The binder covered a patch of an SMI1/KNR4 family protein from Vibrio rotiferianus, spanning several strands, their neighbouring loops and a helical edge. This surface mixed aromatic and aliphatic side chains with charged groups and exposed backbone.

Target sequence: MTIIYSLGTTDPEVSRIKSLFGDGICKDYLEFMKEKNGLFLYRDSFCEIPFDQVDDKFISFLGLYGISPENECLDIEVVNGKFSDEIEFIEKPVIIGSDPGGNFFILSSSSDDGNVYYWDRAHIHFDRNYDFSEVNEEGNVYILANSFNEFLSLIEKNIEGNKEIKTMPLSML

Starting binder, a 69-residue minibinder with three helices: FRKSKQKQLRKMKNYVSRVGKQSDELVKEFLKMLKEFYDKAKSTDDEEILLDMYWEIVMIFLKVMVDEK

Here is the predicted structure of the unmutated complex.
């Protein structure tokens, strides 16, 4: 069916989110939120980003959360309110999106960290036999991109299926 | 395409199995919709029907993820 962007948001809403999550969050992401305020791959659109460090050798992408959508499951404040306390390994974490398996894409609102992280929450090791390196700092968290715009480029480059783009309220999903 | 969606559904099922409570009505709804999807996929190759069912499963999954936290 389509790639769905939301309708964007206002400067006051962006400023509110910046104040809530931290002033160091990257400008690229704030511009995306203002202009689009969310992105989801609807029905017959899908994205698999090649990435050799995970078992599947790719990372799936489902969507980026928005500010104050009608559906709370797509709301960045709801998701961060429920899950950000679990993220001990990233300073000032902001969960910005997910794959279809309950794994997260994360920014840091630290001013010196422009990376986009992928947290493979589904690949939780109950013993110490990983298929990737050490349990500690290299466990199930990866740097996927060096900036938010680089991350967007990875998504756009790797979208398959229906590539039609629509802009509509996320509530209509 | 179809294999990608089935792989995604497998990941959703694994998540729900790990975190979901079997007595939860939302978890039951997810598992019911997933079974209906696989049963329908055996009897039809109409991709529009299967894609509509897939998307309903995605929406239930996201609600399970948020509500079961």
């Amino acid at each position: 069916m389509t790639i769905i962007y939301s309708l964007g948001t206002t400067d006051p809403e962006v400023s509110r989110i910046k104040s809530l999550f931290g002033d160091g969050i990257c400008k690229d992401y704030l511009e995306f939120m203002k202009e689009k305020n969310g992105l989801f791959l609807y029905r017959d659109s899908f994205c698999e980003i090649p990435f050799d460090q995970v078992d599947d050798k790719f990372i799936s992408f489902l969507g980026l959360y928005g500010i104050s959508p009608e559906n709370e499951c797509l709301d960045i404040e709801v998701v961060n309110g429920k899950f950000s306390d679990e993220i001990e390994f990233i300073e000032k974490p902001v969960i910005i999106g997910s794959d279809p398996g309950g794994n997260f894409f994360i920014l840091s609102s630290s001013s010196d960290d422009g990376n986009v992280y992928y947290w493979d929450r589904a690949h939780i090791h109950f013993d110490r036999n990983y298929d990737f390196s050490e349990v500690n700092e290299e466990g199930n968290v990866y740097i996927l991109a060096n900036s938010f715009n680089e991350f967007l480029s990875l998504i756009e480059k790797n979208i398959e299926g229906n590539k039609e783009i629509k802009t509509m309220p996320l509530s209509m999903l | 395409f179809r294999k990608s969606k089935q792989k995604q559904l497998r990941k959703m099922k694994n998540y729900v199995s790990r975190v979901g409570k079997q007595s939860d009505e939302l978890v039951k709804e997810f598992l019911k919709m997933l079974k209906e999807f696989y049963d329908k996929a055996k009897s039809t190759d109409d991709e529009e029907i299967l894609l509509d069912m897939y998307w309903e499963i995605v929406m239930i999954f996201l609600k399970v993820m948020v509500d079961e936290k």

All structures and binding effects described here were computed, and however plausible they seem, none was measured.

The binder met the target with its first and third helices. Each step mutated the reference, meaning the best binder so far, and was compared with it. Mutations made together could not be judged individually.

Step 1 introduced F61W and K69R, and predicted affinity fell. The binder's Phe61 had rested on the target's Pro100 and Gly101, and the larger tryptophan also reached the target's Leu62 and Gly102. Arg69 kept a salt bridge to the target's Glu86 and added one to Asp85, but lost the lysine's contact with Phe83. Extra contacts evidently did not guarantee a better fit.

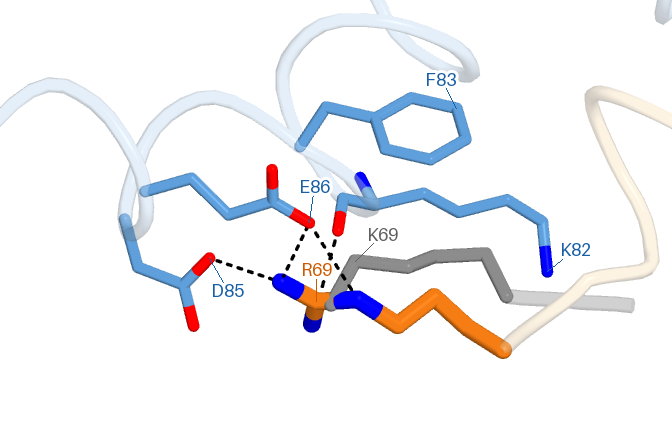
K69R near the target's Lys82, Phe83, Asp85 and Glu86, with the old side chain gray, the new one orange and target residues blue. Dashes in these pictures mark polar contacts in a single prediction; only those that persist from model to model count as bonds in the text.

Step 2 paired M65T with K69R and ranked far worse. The binder's Met65 had lain against the target's Gly102 and Phe104, whereas threonine only grazed Phe83, probably being too short to fill that space. Arg69 also made only faint contact here, without the salt bridge to the target's Glu86.

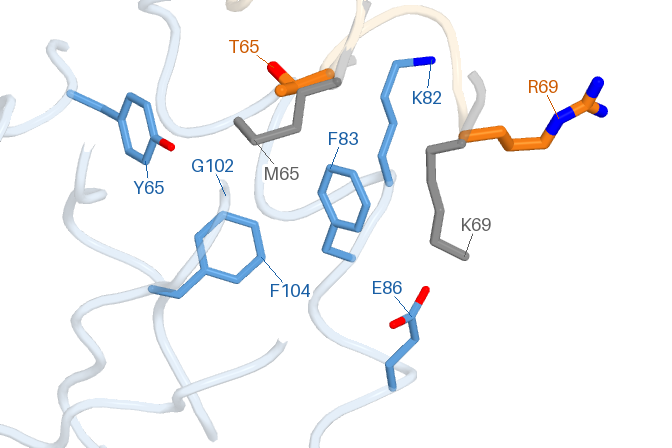
M65T and K69R beside the target's Lys82, Phe83, Glu86, Gly102 and Phe104.

With S4G, R18Q, E48Q and Y54I, step 3 was predicted to bind far worse. No reliable placement emerged, so the new contacts were unknown. The binder's Ser4 had hydrogen-bonded to the target's Glu48, and its own Glu48 had paired with the target's Arg43, while Arg18 and Tyr54 had been peripheral. Glycine may also have weakened the first helix.

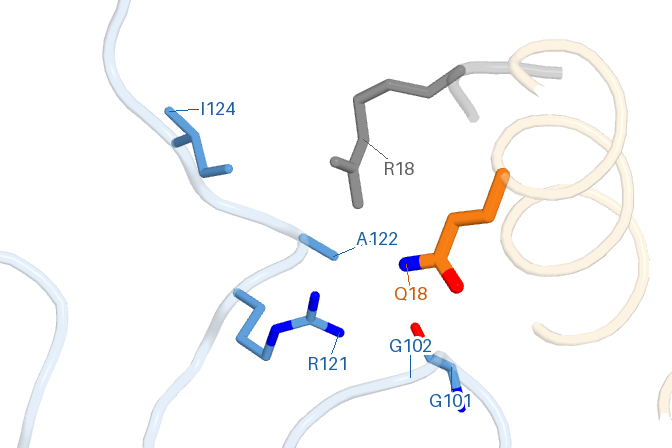
R18Q, overlaid on the reference pose, near the target's Arg121 and Ala122.

Step 4 combined M12Q and V66I, and predicted affinity rose. In the first helix, Gln12 replaced methionine's nonpolar contact with the target's Pro100 by a hydrogen bond to that residue's backbone. In the third, Ile66 kept valine's backbone hydrogen bond to the target's Lys82. The whole binder shifted, bringing its Arg2 against the target's Phe46 and into salt bridges with Glu48 and Glu160, which may have contributed to the gain. This variant became the reference.

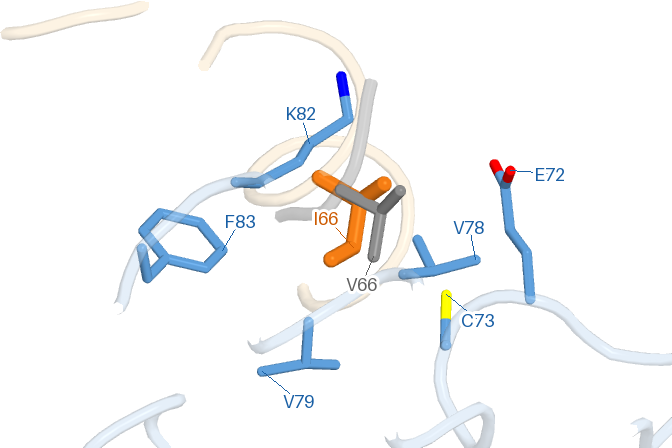
V66I among the target's Cys73, Val78, Val79, Lys82 and Phe83.

E48D and L62Q, in step 5, left the ranking about the same. The binder's Asp48 preserved the salt bridge to the target's Arg43. Its Gln62 retained leucine's contact with the target's Cys73 and hydrogen-bonded to the backbone of Pro100, while its Lys63 lost a salt bridge to the target's Glu72. Gains and losses may have cancelled, and the reference stayed.

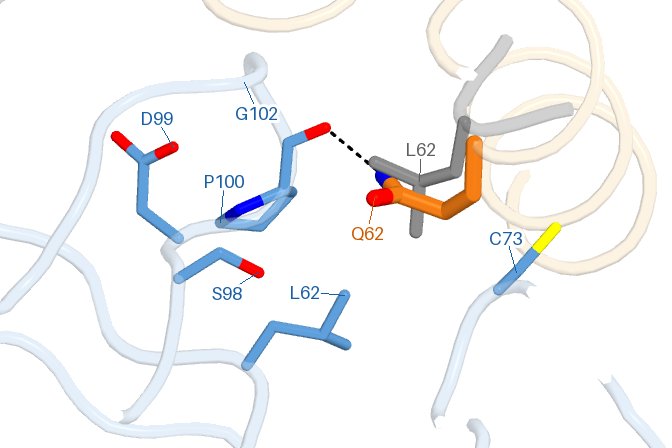
L62Q beside the target's Leu62, Cys73 and Pro100.

Step 6 brought together Q12M, M33K, W55M and L62Q, and it ranked better. The restored Met12 only brushed the target's Pro100, but the binder's Gln62 now bonded to that backbone, and its Gln8 gained hydrogen bonds to the target's Ser60 and Gly101 backbone. Met55 kept tryptophan's contacts with the target's Phe40, Tyr42 and Arg43, giving up Leu62. Position 33, in the second helix, stayed clear of the target. A slimmer residue at 55 may have let the polar groups settle into place. All four mutations passed into the new reference.

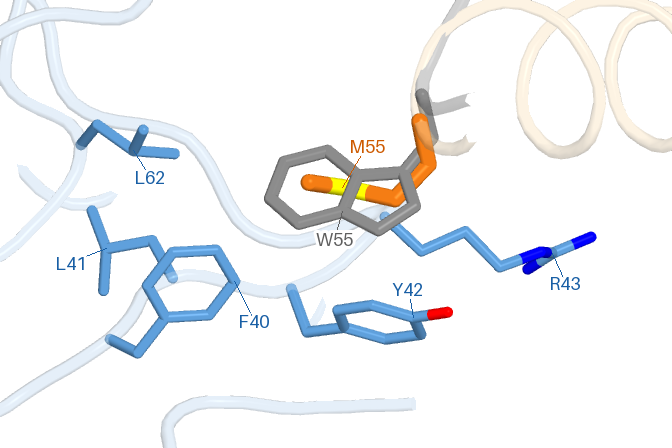
W55M against the target's Phe40, Tyr42, Arg43 and Leu62.

Predicted affinity fell sharply in step 7, which made R2K, S4I, Y15Q and E48R. The binder's Lys2 lost arginine's salt bridges, and Ile4 could not reproduce serine's hydrogen bond. Gln15 traded the tyrosine's contact with the target's Phe132 for Ala122 and a bond to the Gly101 backbone. Arg48 no longer engaged the target's Arg43, plausibly because like charges repel.

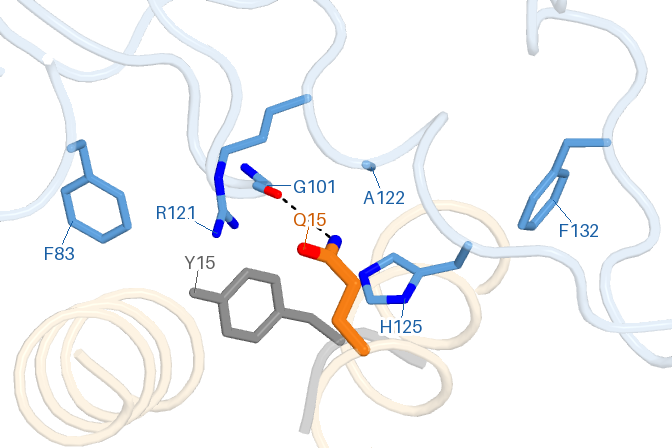
Y15Q near the target's Gly101, Ala122 and Phe132.

Step 8, comprising M12W, M55E, Q62V and K63I, ranked far worse. The complex could not be modelled with confidence, leaving only the old contacts as clues. Glu55 put a charge where methionine had met the target's Phe40 and Tyr42, and Val62 lacked the amide that had bonded to the target's Pro100. The binder also lost Lys63, a neighbour of the target's Cys73, and gained a bulky ring at position 12.

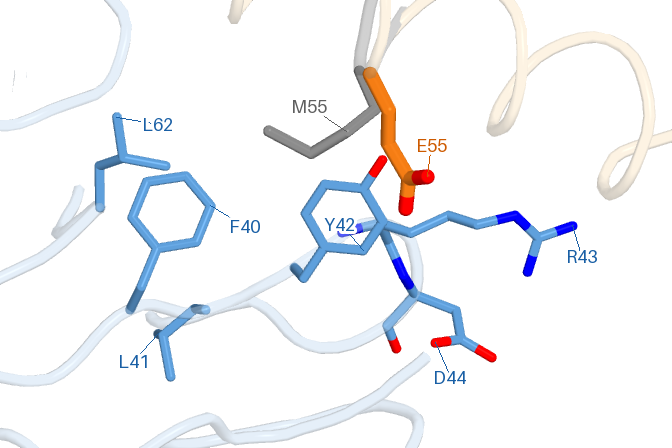
M55E, overlaid on the reference pose, near the target's Phe40, Tyr42 and Arg43.

R2H and Q62E followed in step 9, and the binder was predicted to bind much worse. Its His2 still touched the target's Phe46 but formed no salt bridges. Its Glu62 stayed against the target's Cys73 but lost the hydrogen bond to Pro100. A proline backbone can only accept a hydrogen bond, and charged glutamate, unlike glutamine, has no side-chain hydrogen to donate.

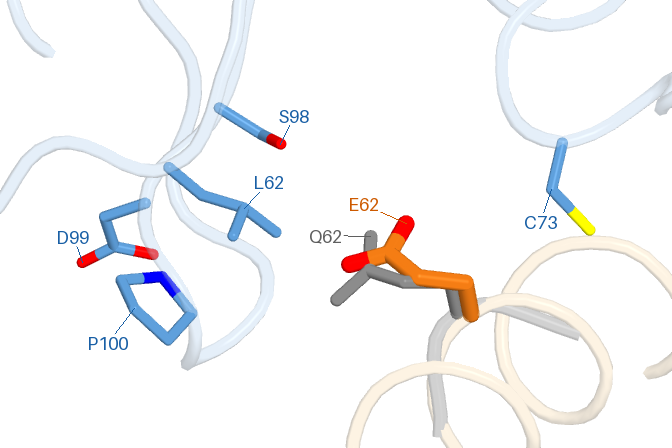
Q62E beside the target's Cys73, Asp99 and Pro100.

Step 10 introduced K7R, Y15K, L51Y and M55Y, and predicted affinity dropped steeply. The binder's Arg7 kept the salt bridge to the target's Asp56, while Lys15 left the target's Phe132 for hydrogen bonds to Gly101 and Asn103. On the third helix, Tyr51 lost contact with the target's Arg43 and Tyr55 with Phe40. The binder's Glu48 also parted from Arg43, suggesting that two rigid rings a helical turn apart fitted poorly.

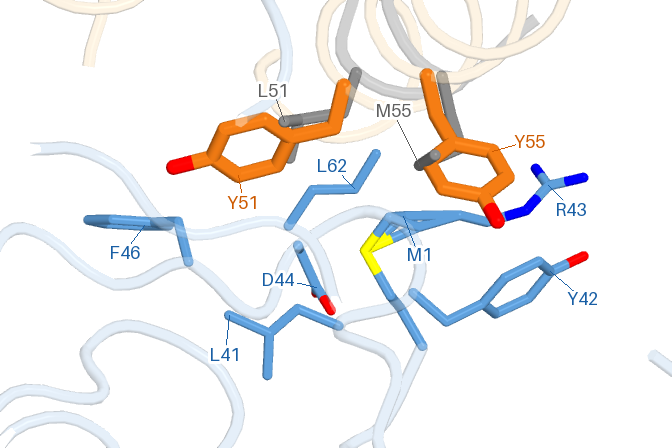
L51Y and M55Y near the target's Tyr42, Arg43 and Asp44.

Step 11, with K5Q and E36D, ranked about level with the reference and was not adopted. The binder's Gln5 leaned on the target's Phe46 as lysine had, so that contact apparently needed no charge. Position 36, in the second helix, made no lasting contact in either form.

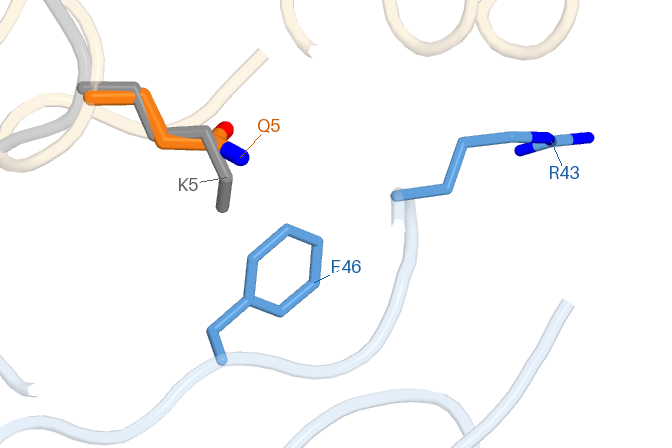
K5Q beside the target's Arg43 and Phe46.

The step 12 variant, R18V with F61L, was predicted to bind worse. Val18 gave up only a glancing contact with the target's Phe132. Leu61 touched the target's Gly101 but no longer Gly102, and the binder's Gln8 lost its hold on Pro100 and Gly101. Glycines leave the backbone exposed, and a flat ring probably covered it better than a branched chain did.

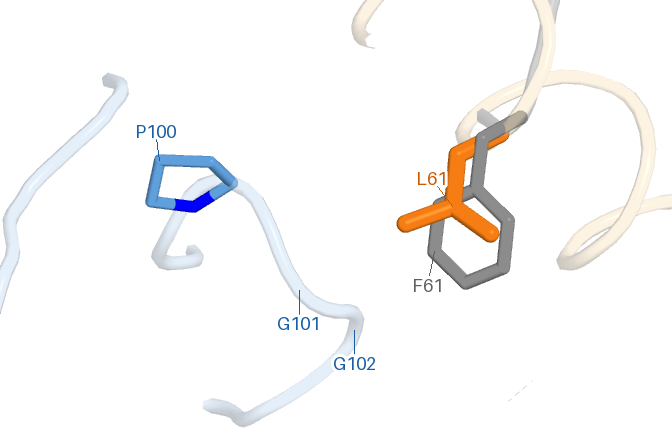
F61L against the target's Pro100, Gly101 and Gly102.

In step 13, K5A and L51I lowered predicted affinity. The binder's Ala5 fell short of the target's Phe46, and its Arg2 lost that contact too. Ile51 met the target's Arg43 and Asp44 just as leucine had. The contacts therefore pointed to the uncovered Phe46, although isoleucine's different shape could also have mattered.

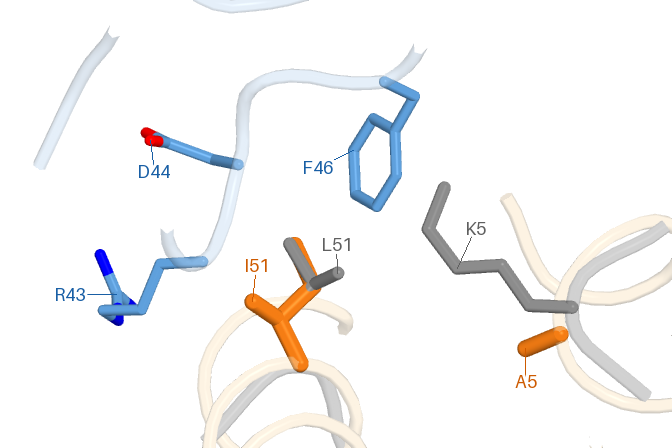
K5A and L51I near the target's Arg43, Asp44 and Phe46.

Step 14 made Y15Q, F61A, K63M and I66A and ranked far worse, with no dependable binding geometry. In the reference, Ile66 had nestled among the target's Cys73, Val78, Val79 and Lys82, with Lys63 also touching Cys73. The binder's Phe61 had covered the target's glycines, and its Tyr15 had met Phe132. The two alanines probably removed much of the buried nonpolar surface.

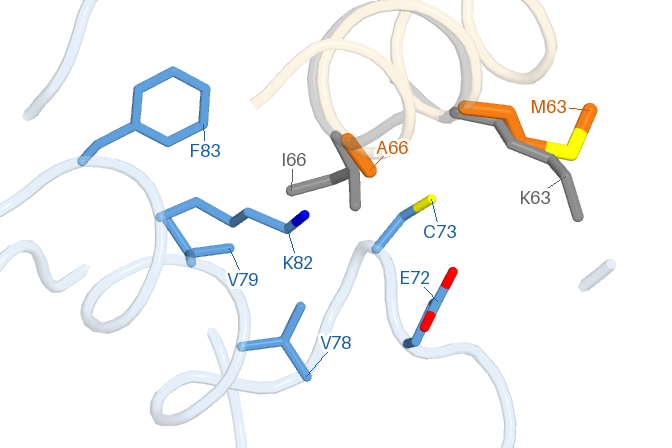
K63M and I66A, overlaid on the reference pose, near the target's Glu72, Cys73, Val78, Val79 and Lys82.

Predicted affinity hardly moved with N14D and E48D in step 15, and the reference was retained. The binder's position 14 stayed off the interface. Its shorter Asp48 this time lost both the salt bridge and the backbone hydrogen bond to the target's Arg43. These links thus seemed dispensable, perhaps because the binder's Asp52 also paired with that arginine.

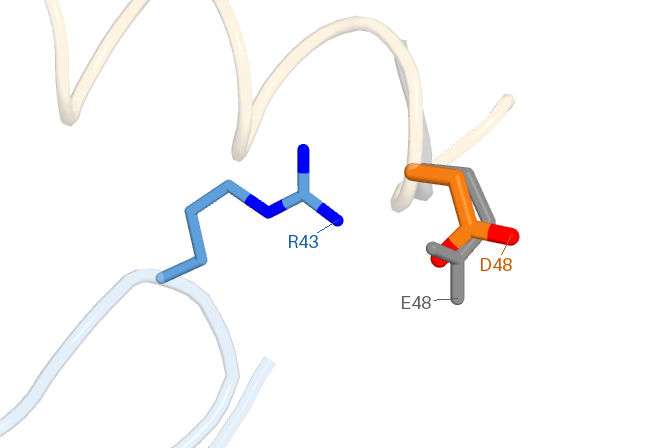
E48D near the target's Arg43.

Step 16 combined E48Y and V58L, and it ranked worse. The binder's Tyr48 kept the backbone hydrogen bond to the target's Arg43 without the salt bridge, a loss tolerated in step 15. Leu58 touched the target's Leu62 and Pro100 as valine had, but the binder's Gln62 lost its bond to Pro100 and its Ile66 slipped from the target's Val79. The added bulk may have nudged the third helix out of place.

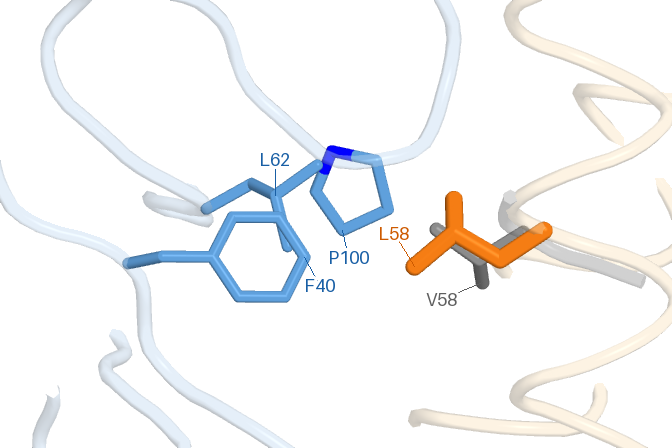
V58L beside the target's Phe40, Leu62 and Pro100.

The best design was therefore the one from step 6, carrying M33K, W55M, L62Q and V66I. It ranked far better than the start, and its interface was predicted with confidence.

Final binder sequence: FRKSKQKQLRKMKNYVSRVGKQSDELVKEFLKKLKEFYDKAKSTDDEEILLDMYMEIVMIFQKVMIDEK

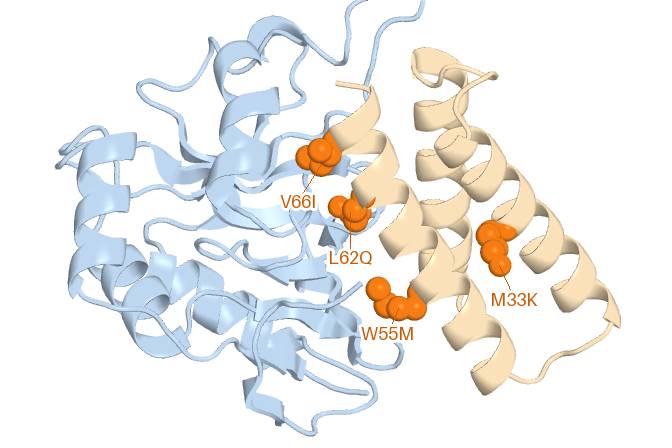
The final complex, with the target pale blue, the binder pale orange and the side chains that differ from the start as orange spheres.

The predictions favored a third helix with closely fitted nonpolar side chains: methionine at 55 against the target's Phe40 and Tyr42, a compact valine at 58, phenylalanine at 61 over the target's glycines, methionine at 65 reaching Phe104, and isoleucine at 66 by Val78 and Val79. Around these, they favored glutamine at 8 and 62 to bond with the backbone of the target's Pro100–Gly101 loop, arginine at 2 facing the target's Glu48 and Glu160, and lysine at 69 by its Glu86. A long side chain at 5 suited the target's Phe46, and tyrosine at 15 its Phe132.

Subject to the caution that mutations came in groups, the predictions argued against shortening the side chain at 5, 61, 65 or 66, adding bulk at 51, 58 or 61, placing an acid at 55 or 62, or setting a positive charge opposite the target's Arg43.